# Mutating an antibody Fv against the SBT3.1 inhibitor I9 domain

The target was the inhibitor I9 domain of subtilisin-like protease SBT3.1 from Arabidopsis thaliana.

Target sequence: VYIFYLGERKHDDPNLVTQSHLEILKSVLGSEEATNKSMVYSYHHGFSGFAAKLKPAEAEKLKKHPEVIILLENRK

Starting heavy and light chains, each numbered sequentially: VH: EVQLVQSGAEVKKPGSSVKVSCKASGGIFRNYAISWVRQAPGQGLEWMGVIDLLKDYTDYAQKFQGRVTITADESTSTAYMELSSLRSEDTAVYYCARGNEESPRGSFAYWGQGTLVTVSS VL: NFMLTQPHSVSESPGKTVTISCTRSSGSIISSPVQWYQQRPGSAPTTVIYRNDKRPSGVPDRFSGSIDSSSNSASLTISGLKTEDEADYYCQSYDASTGEWVFGGGTKLTVL

Folding the sequences together gives this model.
Amino acid sequence: VYIFYLGERKHDDPNLVTQSHLEILKSVLGSEEATNKSMVYSYHHGFSGFAAKLKPAEAEKLKKHPEVIILLENRK
Amino acid sequence: EVQLVQSGAEVKKPGSSVKVSCKASGGIFRNYAISWVRQAPGQGLEWMGVIDLLKDYTDYAQKFQGRVTITADESTSTAYMELSSLRSEDTAVYYCARGNEESPRGSFAYWGQGTLVTVSS
Amino acid sequence: NFMLTQPHSVSESPGKTVTISCTRSSGSIISSPVQWYQQRPGSAPTTVIYRNDKRPSGVPDRFSGSIDSSSNSASLTISGLKTEDEADYYCQSYDASTGEWVFGGGTKLTVL
């Protein structure tokens, strides 16, 4: 499980924040099914980030995403 | 202020290589991704690749993979783009671009003045 | 593996409002931030909008950006048009699947 920090929330509505996380993850995984199986948690209170089950190559692609500030921790 | 100053225009023959420099001032050089973008005469903008020292990667557009090499010298705050095996269709203005503090790798907030590379036989 | 499609040209009178569209061909427009660049003839591009709707310092508030997820598009809106706004405008977004930045084809704005 990888955790990605995206900085400050861009929306006050937590559903819009979570929708943006899902679309970012889908842009790497390619399908809604893979995205739903991969998403572990969407952080939308206090900051923007998400945790996902990813292959190392998929995590490297997300690390380069312009909205991803850092990969915080590779946690189980 | 942030400035990106590029090397001067070059005239090259087909099959040769060109290396364009981009000296950045303002801020900590390694904190910002530097991208290279080209524009052929009368045409649009085309992204070539990026170097990101902080995240330790270099990426290239597939179109240029194998012909382009992007490097940086942190001690001189200078990025370089080298394009090899030049063809006439590589005639273009080449720009470097850098992000800002809010979006250091996700915006092209600052642009160099451009470097004209002419490839003619 | 997506394209950003812009109209080839738009024109409008001084003082009026123009909107330039940028439509993403595949994948969601909201998966990556959209930037807008202005390029006057003979000059380097400059950024007028970044991260969908933010203006850099020095860009007047008559420039605005927006996203429409239902049409999978972004828009640049310029109100109170001035002759100095006559330029080429490019949208840009990121393709996370390939790791590449994608530019739209550009739009020539004429202020009549």
């Amino acid at each position: 499980v990888y955790i990605f920090y995206l900085g400050e929330r861009k929306h006050d509505d937590p559903n819009l924040v979570t929708q943006s996380h899902l679309e970012i993850l889908k842009s790497v995984l390619g399908s809604e099914e893979a995205t739903n199986k991969s998403m572990v948690y969407s952080y939308h209170h206090g900051f923007s980030g998400f945790a996902a089950k990813l292959k190392p190559a998929e995590a490297e692609k997300l690390k380069k995403h312009p909205e991803v500030i850092i990969l915080l921790e590779n946690r189980k | 202020e942030v400035q990106l100053v590029q090397s001067g225009a070059e005239v090259k023959k087909p099959g040769s290589s060109v290396k364009v420099s981009c000296k950045a001032s303002g801020g900590i050089f390694r904190n910002y991704a530097i991208s290279w973008v080209r524009q052929a005469p009368g045409q649009g903008l085309e992204w070539m690749g990026v170097i990101d020292l902080l995240k330790d990667y270099t990426d290239y557009a597939q179109k240029f993979q194998g012909r382009v090499t992007i490097t940086a010298d942190e001690s001189t705050s200078t990025a370089y783009m080298e394009l090899s095996s030049l063809r006439s269709e590589d005639t273009a203005v080449y720009y470097c671009a850098r992000g800002n503090e809010e979006s250091p790798r996700g915006s092209f907030a600052y642009w160099g003045q451009g470097t004209l590379v002419t490839v003619s036989s | 593996n997506f394209m950003l499609t812009q109209p080839h040209s738009v024109s409008e009178s001084p003082g009026k409002t123009v909107t330039i569209s940028c439509t993403r061909s595949s994948g969601s427009i909201i998966s990556s931030p959209v930037q807008w660049y202005q390029q006057r003839p003979g000059s380097a591009p400059t950024t007028v909008i970044y991260r969908n709707d933010k203006r850099p310092s020095g860009v007047p508030d008559r420039f605005s950006g927006s996203i429409d997820s239902s049409s999978n598009s972004a828009s640049l809106t310029i109100s109170g048009l001035k002759t100095e706004d006559e330029a080429d405008y490019y949208c840009q977004s990121y393709d996370a699947s390939t790791g590449e930045w994608v530019f739209g084809g550009g739009t020539k704005l004429t202020v009549l």

All structures and binding outcomes here were predicted by computer, and none was measured.

## Step 1: Light tryptophan 101 to valine

Light Trp101, in CDR-L3, rested against target Pro66. The valine variant's predicted binding was weaker than that of the starting design, which remained the current lead.

Val101 made no steady contact, and heavy Lys55 lost its hydrogen bond to target Ile69. Valine was probably too short to replace an aromatic ring against the proline.

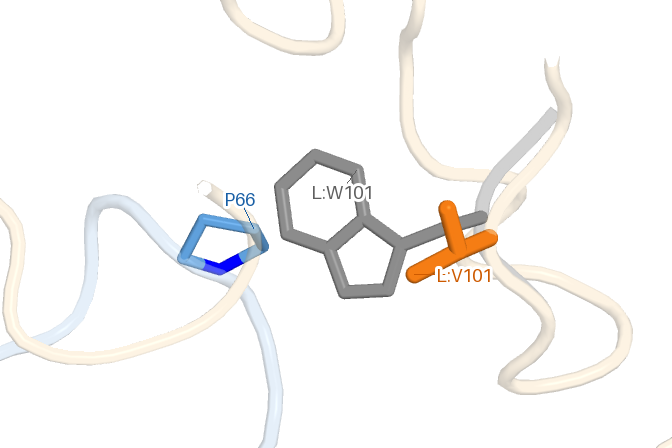
Light tryptophan 101 (gray) to valine (orange), with target Pro66 (blue). Dashes in these pictures mark polar contacts in a single prediction; the text counts only contacts that most of the models share.

## Step 2: Heavy lysine 55 to tryptophan

Heavy Lys55, in CDR-H2, hydrogen-bonded to the backbone of target Lys63, Val68 and Ile69. Checked in silico, tryptophan looked like a wash and was not kept.

Trp55 lay against target Lys63, and this packing may have offset the lost bonds.

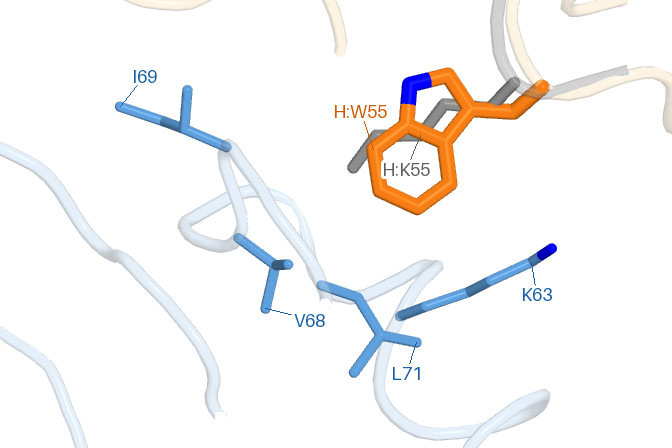
Heavy lysine 55 to tryptophan, with target Lys63, Val68 and Ile69.

## Step 3: Light serine 31 to lysine

Light Ser31, in CDR-L1, touched target Glu23, and its backbone hydrogen-bonded to target His65. Lysine was predicted to leave the antibody binding far less tightly.

The complex could not be modelled reliably, so no contacts explained the loss.

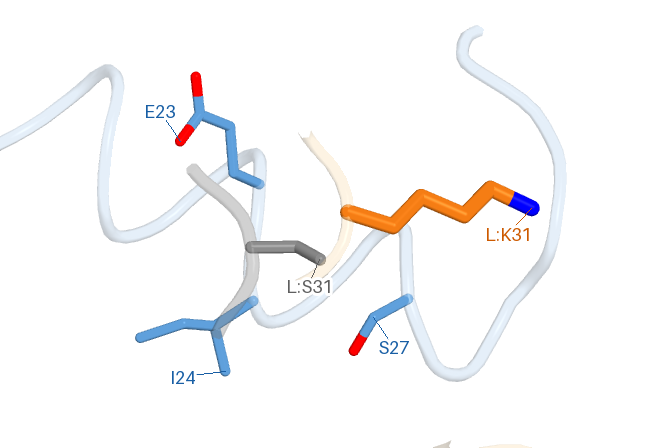
Light serine 31 to lysine, with target Glu23, Ile24 and Ser27.

## Step 4: Heavy lysine 55 to tyrosine and light alanine 96 to tyrosine

Heavy Lys55 bonded to the target backbone, while light Ala96, in CDR-L3, touched target Ser27. With both tyrosines, the antibody was expected to grip more loosely than the current lead.

Heavy Tyr55 touched target Lys63 and kept only the Ile69 bond. Light Tyr96 reached target Ile24 and hydrogen-bonded to His65, while light Ser31 lost its own bond to that histidine. The ring may have displaced CDR-L1, though neither mutation was tested alone.

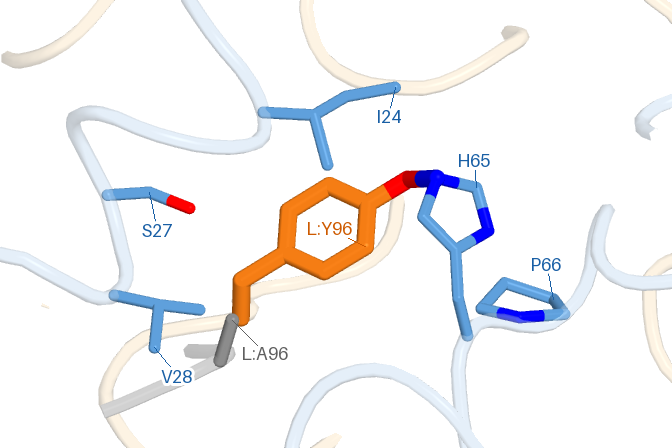
Light alanine 96 to tyrosine, with target Ile24, Ser27 and His65.

## Step 5: Heavy lysine 55 to arginine and light arginine 51 to tyrosine

Heavy Lys55 held the target backbone, and light Arg51, in CDR-L2, formed a salt bridge with target Glu67 near the like-charged Lys10. The model estimated that the pair diminished binding.

Heavy Arg55 preserved the backbone bonds, and light Tyr51 leaned on target Lys10. Losing the salt bridge, along with contacts from light Pro33 and Ala96, perhaps outweighed the relief from repulsion.

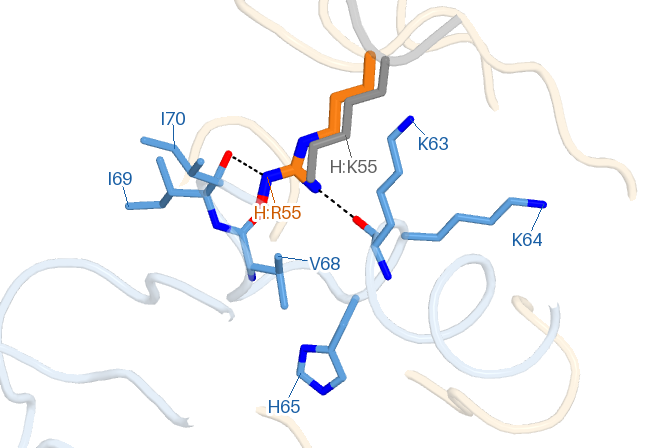
Heavy lysine 55 to arginine, with target Lys63, Val68 and Ile69.

## Step 6: Light serine 31 to leucine

Light Ser31 contacted target Glu23 and His65. In the prediction, the leucine mutant looked like a step backward.

Leu31 touched target Ser27 instead, and light Ser28 and Ile30 lost contacts, although the heavy chain gained some. A branched, nonpolar side chain apparently fitted this partly polar spot poorly.

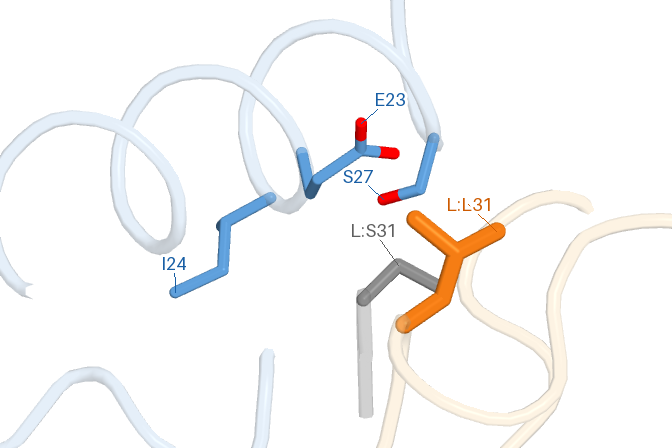
Light serine 31 to leucine, with target Glu23, Ile24 and Ser27.

## Step 7: Light serine 28 to threonine

Light Ser28, in CDR-L1, lay against Glu23 on a target helix. The threonine variant's computed binding was weaker than the current lead's.

Thr28 added a hydrogen bond to that glutamate, but light Ala96 left target Ser27. The contacts did not clearly explain the result, a reminder that an extra hydrogen bond need not help.

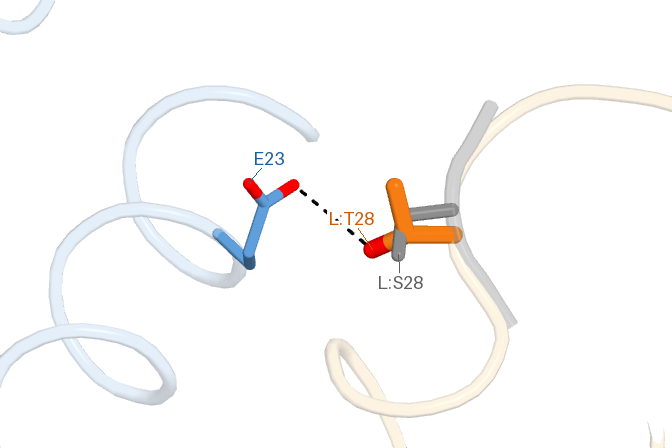
Light serine 28 to threonine, with target Glu23.

## Step 8: Light tryptophan 101 to tyrosine

Light Trp101 packed against target Pro66. In silico, tyrosine looked about equal and was not adopted.

Tyr101 only grazed the proline, and light Pro33 lost contact with it. Light Arg51 no longer sat near target Lys10, so reduced repulsion may have compensated.

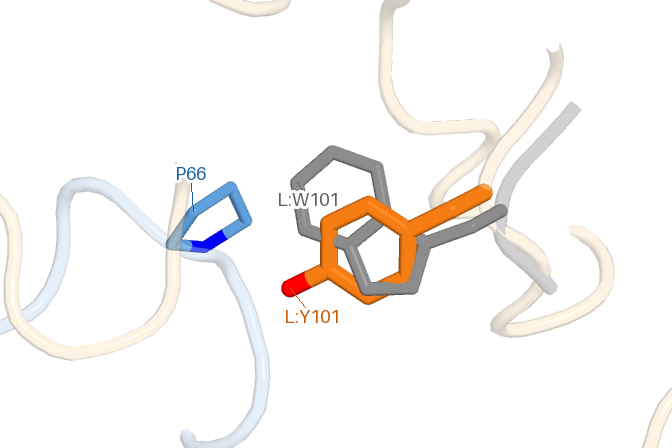
Light tryptophan 101 to tyrosine, with target Pro66.

## Step 9: Light serine 28 to glycine and light serine 32 to arginine

In CDR-L1, Ser28 touched target Glu23 and Ser32 brushed target His65. Together, the mutations were predicted to leave the antibody binding much less tightly.

No dependable arrangement emerged. Glycine's flexibility or arginine's bulk and charge might have disturbed the loop, but their effects could not be separated.

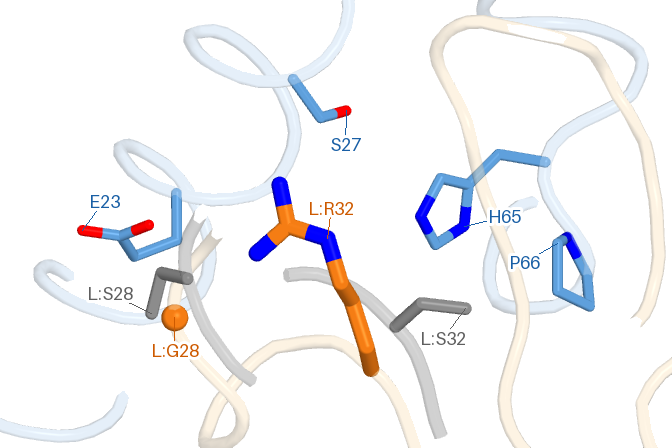
Light serine 28 to glycine and serine 32 to arginine, with target Glu23, Ser27, His65 and Pro66.

## Step 10: Light proline 33 to alanine

Light Pro33, in CDR-L1, sat against target loop residues Pro66 and Glu67. With alanine, the antibody was expected to grip more tightly, and this variant became the current lead.

The Ala33 backbone hydrogen-bonded to target Glu67. Proline lacks a backbone NH, so supplying one probably helped. Light Ile30 gained contacts with target Lys10 and Ser20, and heavy Arg105 reached target Pro66, although light Arg51 lost its salt bridge.

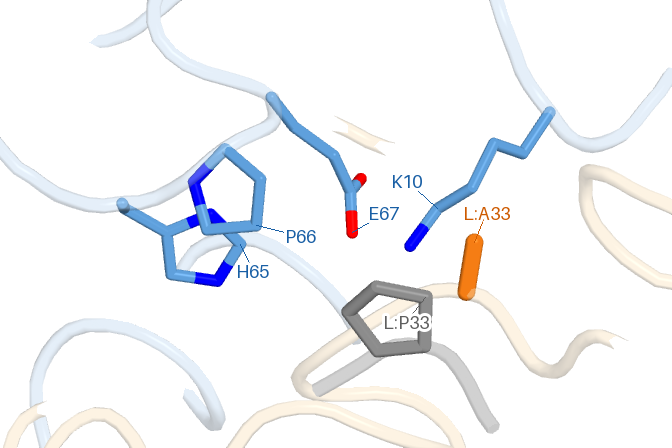
Light proline 33 to alanine, with target Lys10, Pro66 and Glu67.

## Step 11: Light lysine 54 to tyrosine

Light Lys54, in CDR-L2, only skimmed target Glu8. The model estimated that tyrosine diminished binding.

Tyr54 found no lasting contact, and light Ser31 lost its packing against target Ile24. Even loosely placed, the lysine may have offered useful attraction to the glutamate.

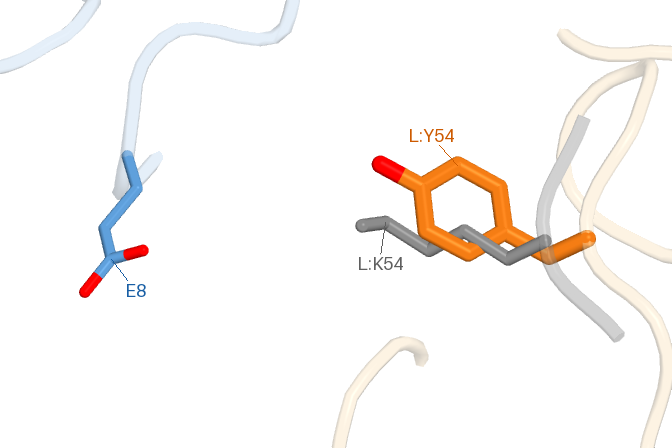
Light lysine 54 to tyrosine, with target Glu8.

## Step 12: Light serine 32 to lysine

Light Ser32 lightly touched target Lys10, His65 and Glu67. As modelled, the lysine mutant looked like a large step backward.

Lys32 met target Ser27 instead, the antibody shifted, and light Ser28 and Ile30 lost contacts. The original niche probably could not accommodate a long side chain.

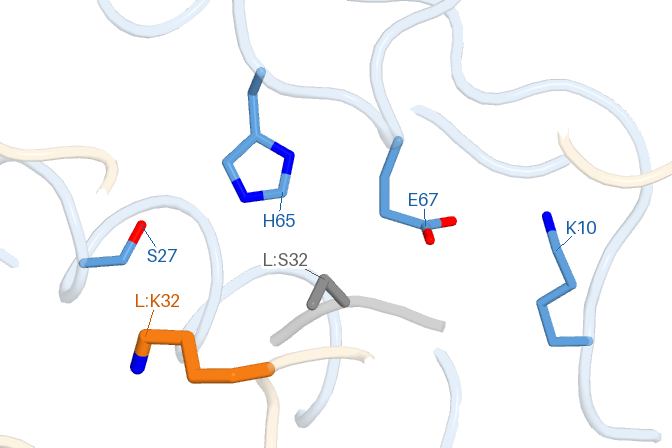
Light serine 32 to lysine, with target Lys10, Ser27, His65 and Glu67.

## Step 13: Light serine 31 to glutamine

Light Ser31 now touched target Glu23 and Ile24 while bonding through its backbone to His65. The glutamine variant's predicted binding was stronger, and it became the current lead.

Gln31 preserved these contacts, and light Ser97 gained one with target Ser27. A neutral, polar side chain plausibly suited the site better than lysine or leucine, though those were tried before light Ala33 was present.

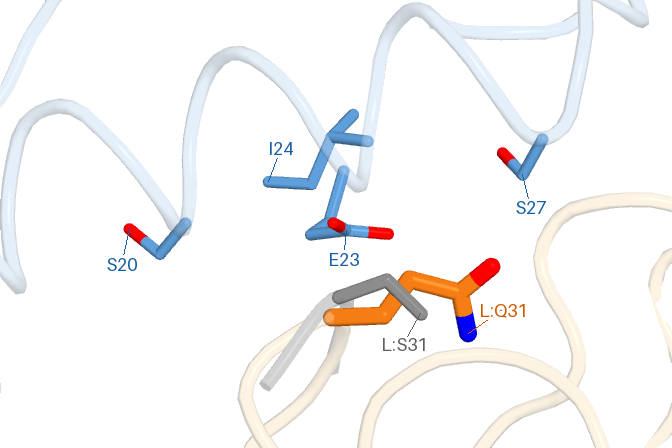
Light serine 31 to glutamine, with target Glu23, Ile24 and Ser27.

## Step 14: Light arginine 51 to histidine and light tryptophan 101 to phenylalanine

Light Arg51 now hydrogen-bonded to the backbone of target Glu8, and light Trp101 still met target Pro66. Checked in silico, the pair looked like an upgrade, and both were carried forward.

His51 settled against target Lys10, and Phe101 kept the proline contact. Light Asn52 replaced light Ile30 in hydrogen-bonding to target Lys10, and light framework Ile67 reached target His11, although light Lys54 lost a salt bridge to target Glu8. A smaller, mostly neutral histidine may have let CDR-L2 approach the lysine, but neither mutation could be credited alone.

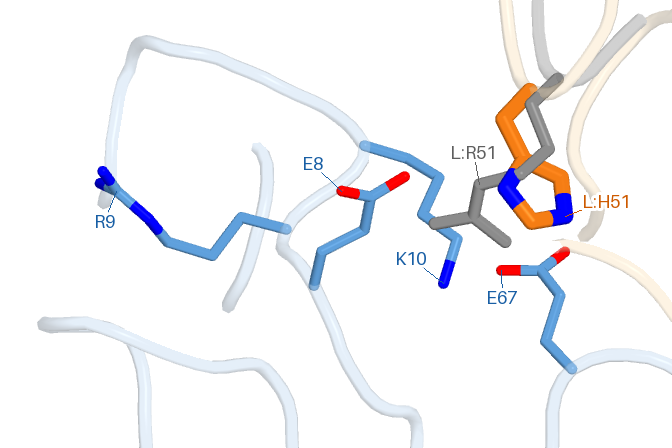
Light arginine 51 to histidine, with target Glu8, Lys10 and Glu67.

## Step 15: Light lysine 54 to glycine and light tyrosine 94 to alanine

Light Lys54 touched target Glu8, and light Tyr94, in CDR-L3, covered target His65 and Pro66. By prediction, the pair left the antibody binding less tightly.

Gly54 made no steady contact, Ala94 retained only the proline, and light Ser97 lost its bond to target Lys61. Trimming both side chains probably cost more than new contacts from light Ala96 restored.

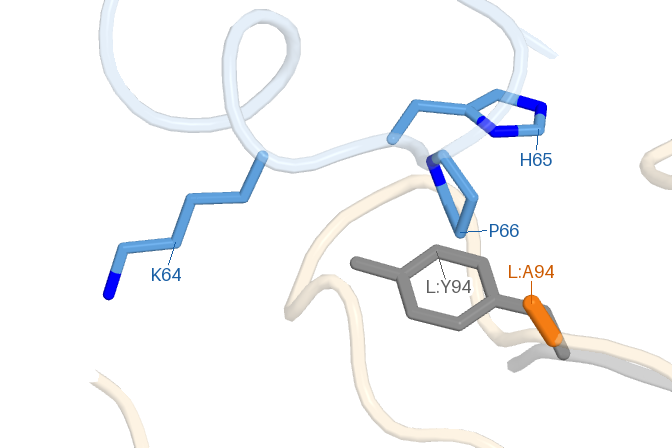
Light tyrosine 94 to alanine, with target Lys64, His65 and Pro66.

## Step 16: Light serine 28 to aspartate and light serine 32 to tyrosine

Light Ser28 touched target Glu23, and light Ser32 now hydrogen-bonded to target Glu67. With both mutations, the antibody was expected to grip far more loosely than the current lead.

Asp28 formed a salt bridge with target Lys26 but approached the like-charged Glu23. Tyr32 lay on target His65 and Pro66, the antibody shifted, and light Ile30 lost much of its packing. Repulsion, crowding or both could have been responsible.

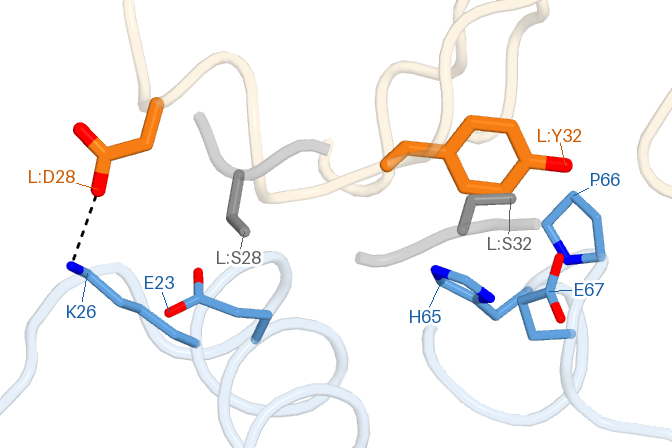
Light serine 28 to aspartate and serine 32 to tyrosine, with target Glu23, Lys26, His65, Pro66 and Glu67.

## Step 17: Light asparagine 52 to glycine

Light Asn52, in CDR-L2, hydrogen-bonded to the backbone of target Lys10. The model estimated that glycine diminished binding, so the current lead stood.

Gly52 had no stable contact, and light Ile67 left target His11, suggesting that the asparagine helped hold this target loop close.

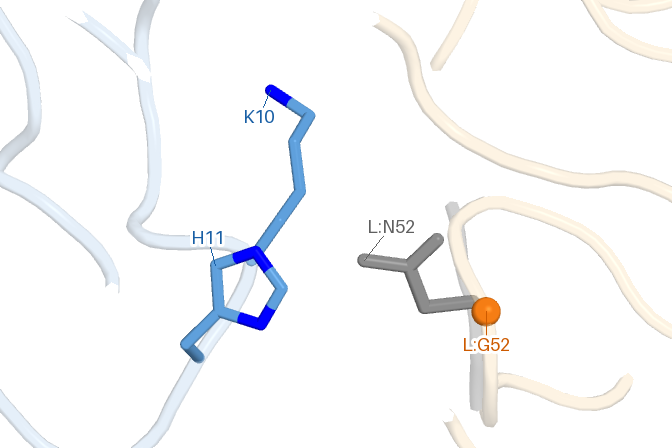
Light asparagine 52 to glycine, with target Lys10 and His11.

## The resulting design

The best design came from step 14 and was predicted to bind far better than the start, with a confidently modelled interface. Its mutations were all in the light chain: serine 31 to glutamine, proline 33 to alanine, arginine 51 to histidine and tryptophan 101 to phenylalanine.

Final sequences: VH: EVQLVQSGAEVKKPGSSVKVSCKASGGIFRNYAISWVRQAPGQGLEWMGVIDLLKDYTDYAQKFQGRVTITADESTSTAYMELSSLRSEDTAVYYCARGNEESPRGSFAYWGQGTLVTVSS VL: NFMLTQPHSVSESPGKTVTISCTRSSGSIIQSAVQWYQQRPGSAPTTVIYHNDKRPSGVPDRFSGSIDSSSNSASLTISGLKTEDEADYYCQSYDASTGEFVFGGGTKLTVL

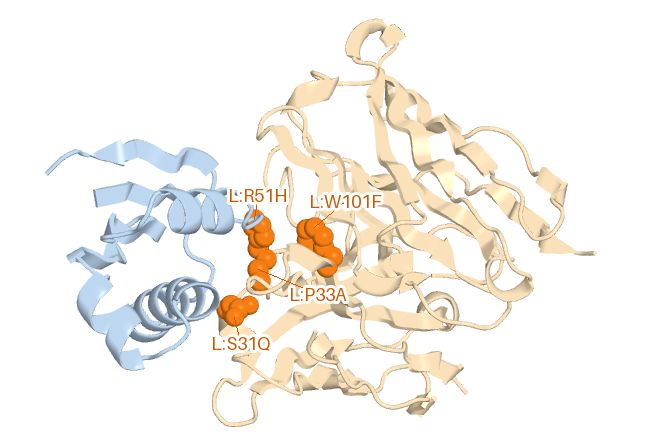
The final complex, with the target pale blue, the antibody pale orange and the mutated side chains as orange spheres.

## What this target wants from a binder

The predictions favored a CDR-L1 that spanned the target's Glu23 helix and its loop from His65 to Glu67. That meant serine at light 28, hydrophobic Ile30, neutral polar Gln31, small Ser32 and an available backbone NH at 33.

Around target Pro66, they favored aromatic rings at light 94 and 101. Along target Glu8 to His11, they favored light His51 for packing (tested only alongside Phe101), Asn52 for hydrogen bonding and positively charged Lys54. Heavy Tyr57 and Asp59 met target Lys64 but were never varied, while heavy Lys55 bonded to the target backbone and tolerated replacement by tryptophan.

The predictions argued against lysine or leucine at light 31, valine at light 101 and glycine at light 52. Above all, they disfavored large side chains at light 32, since every variant carrying one fared far worse.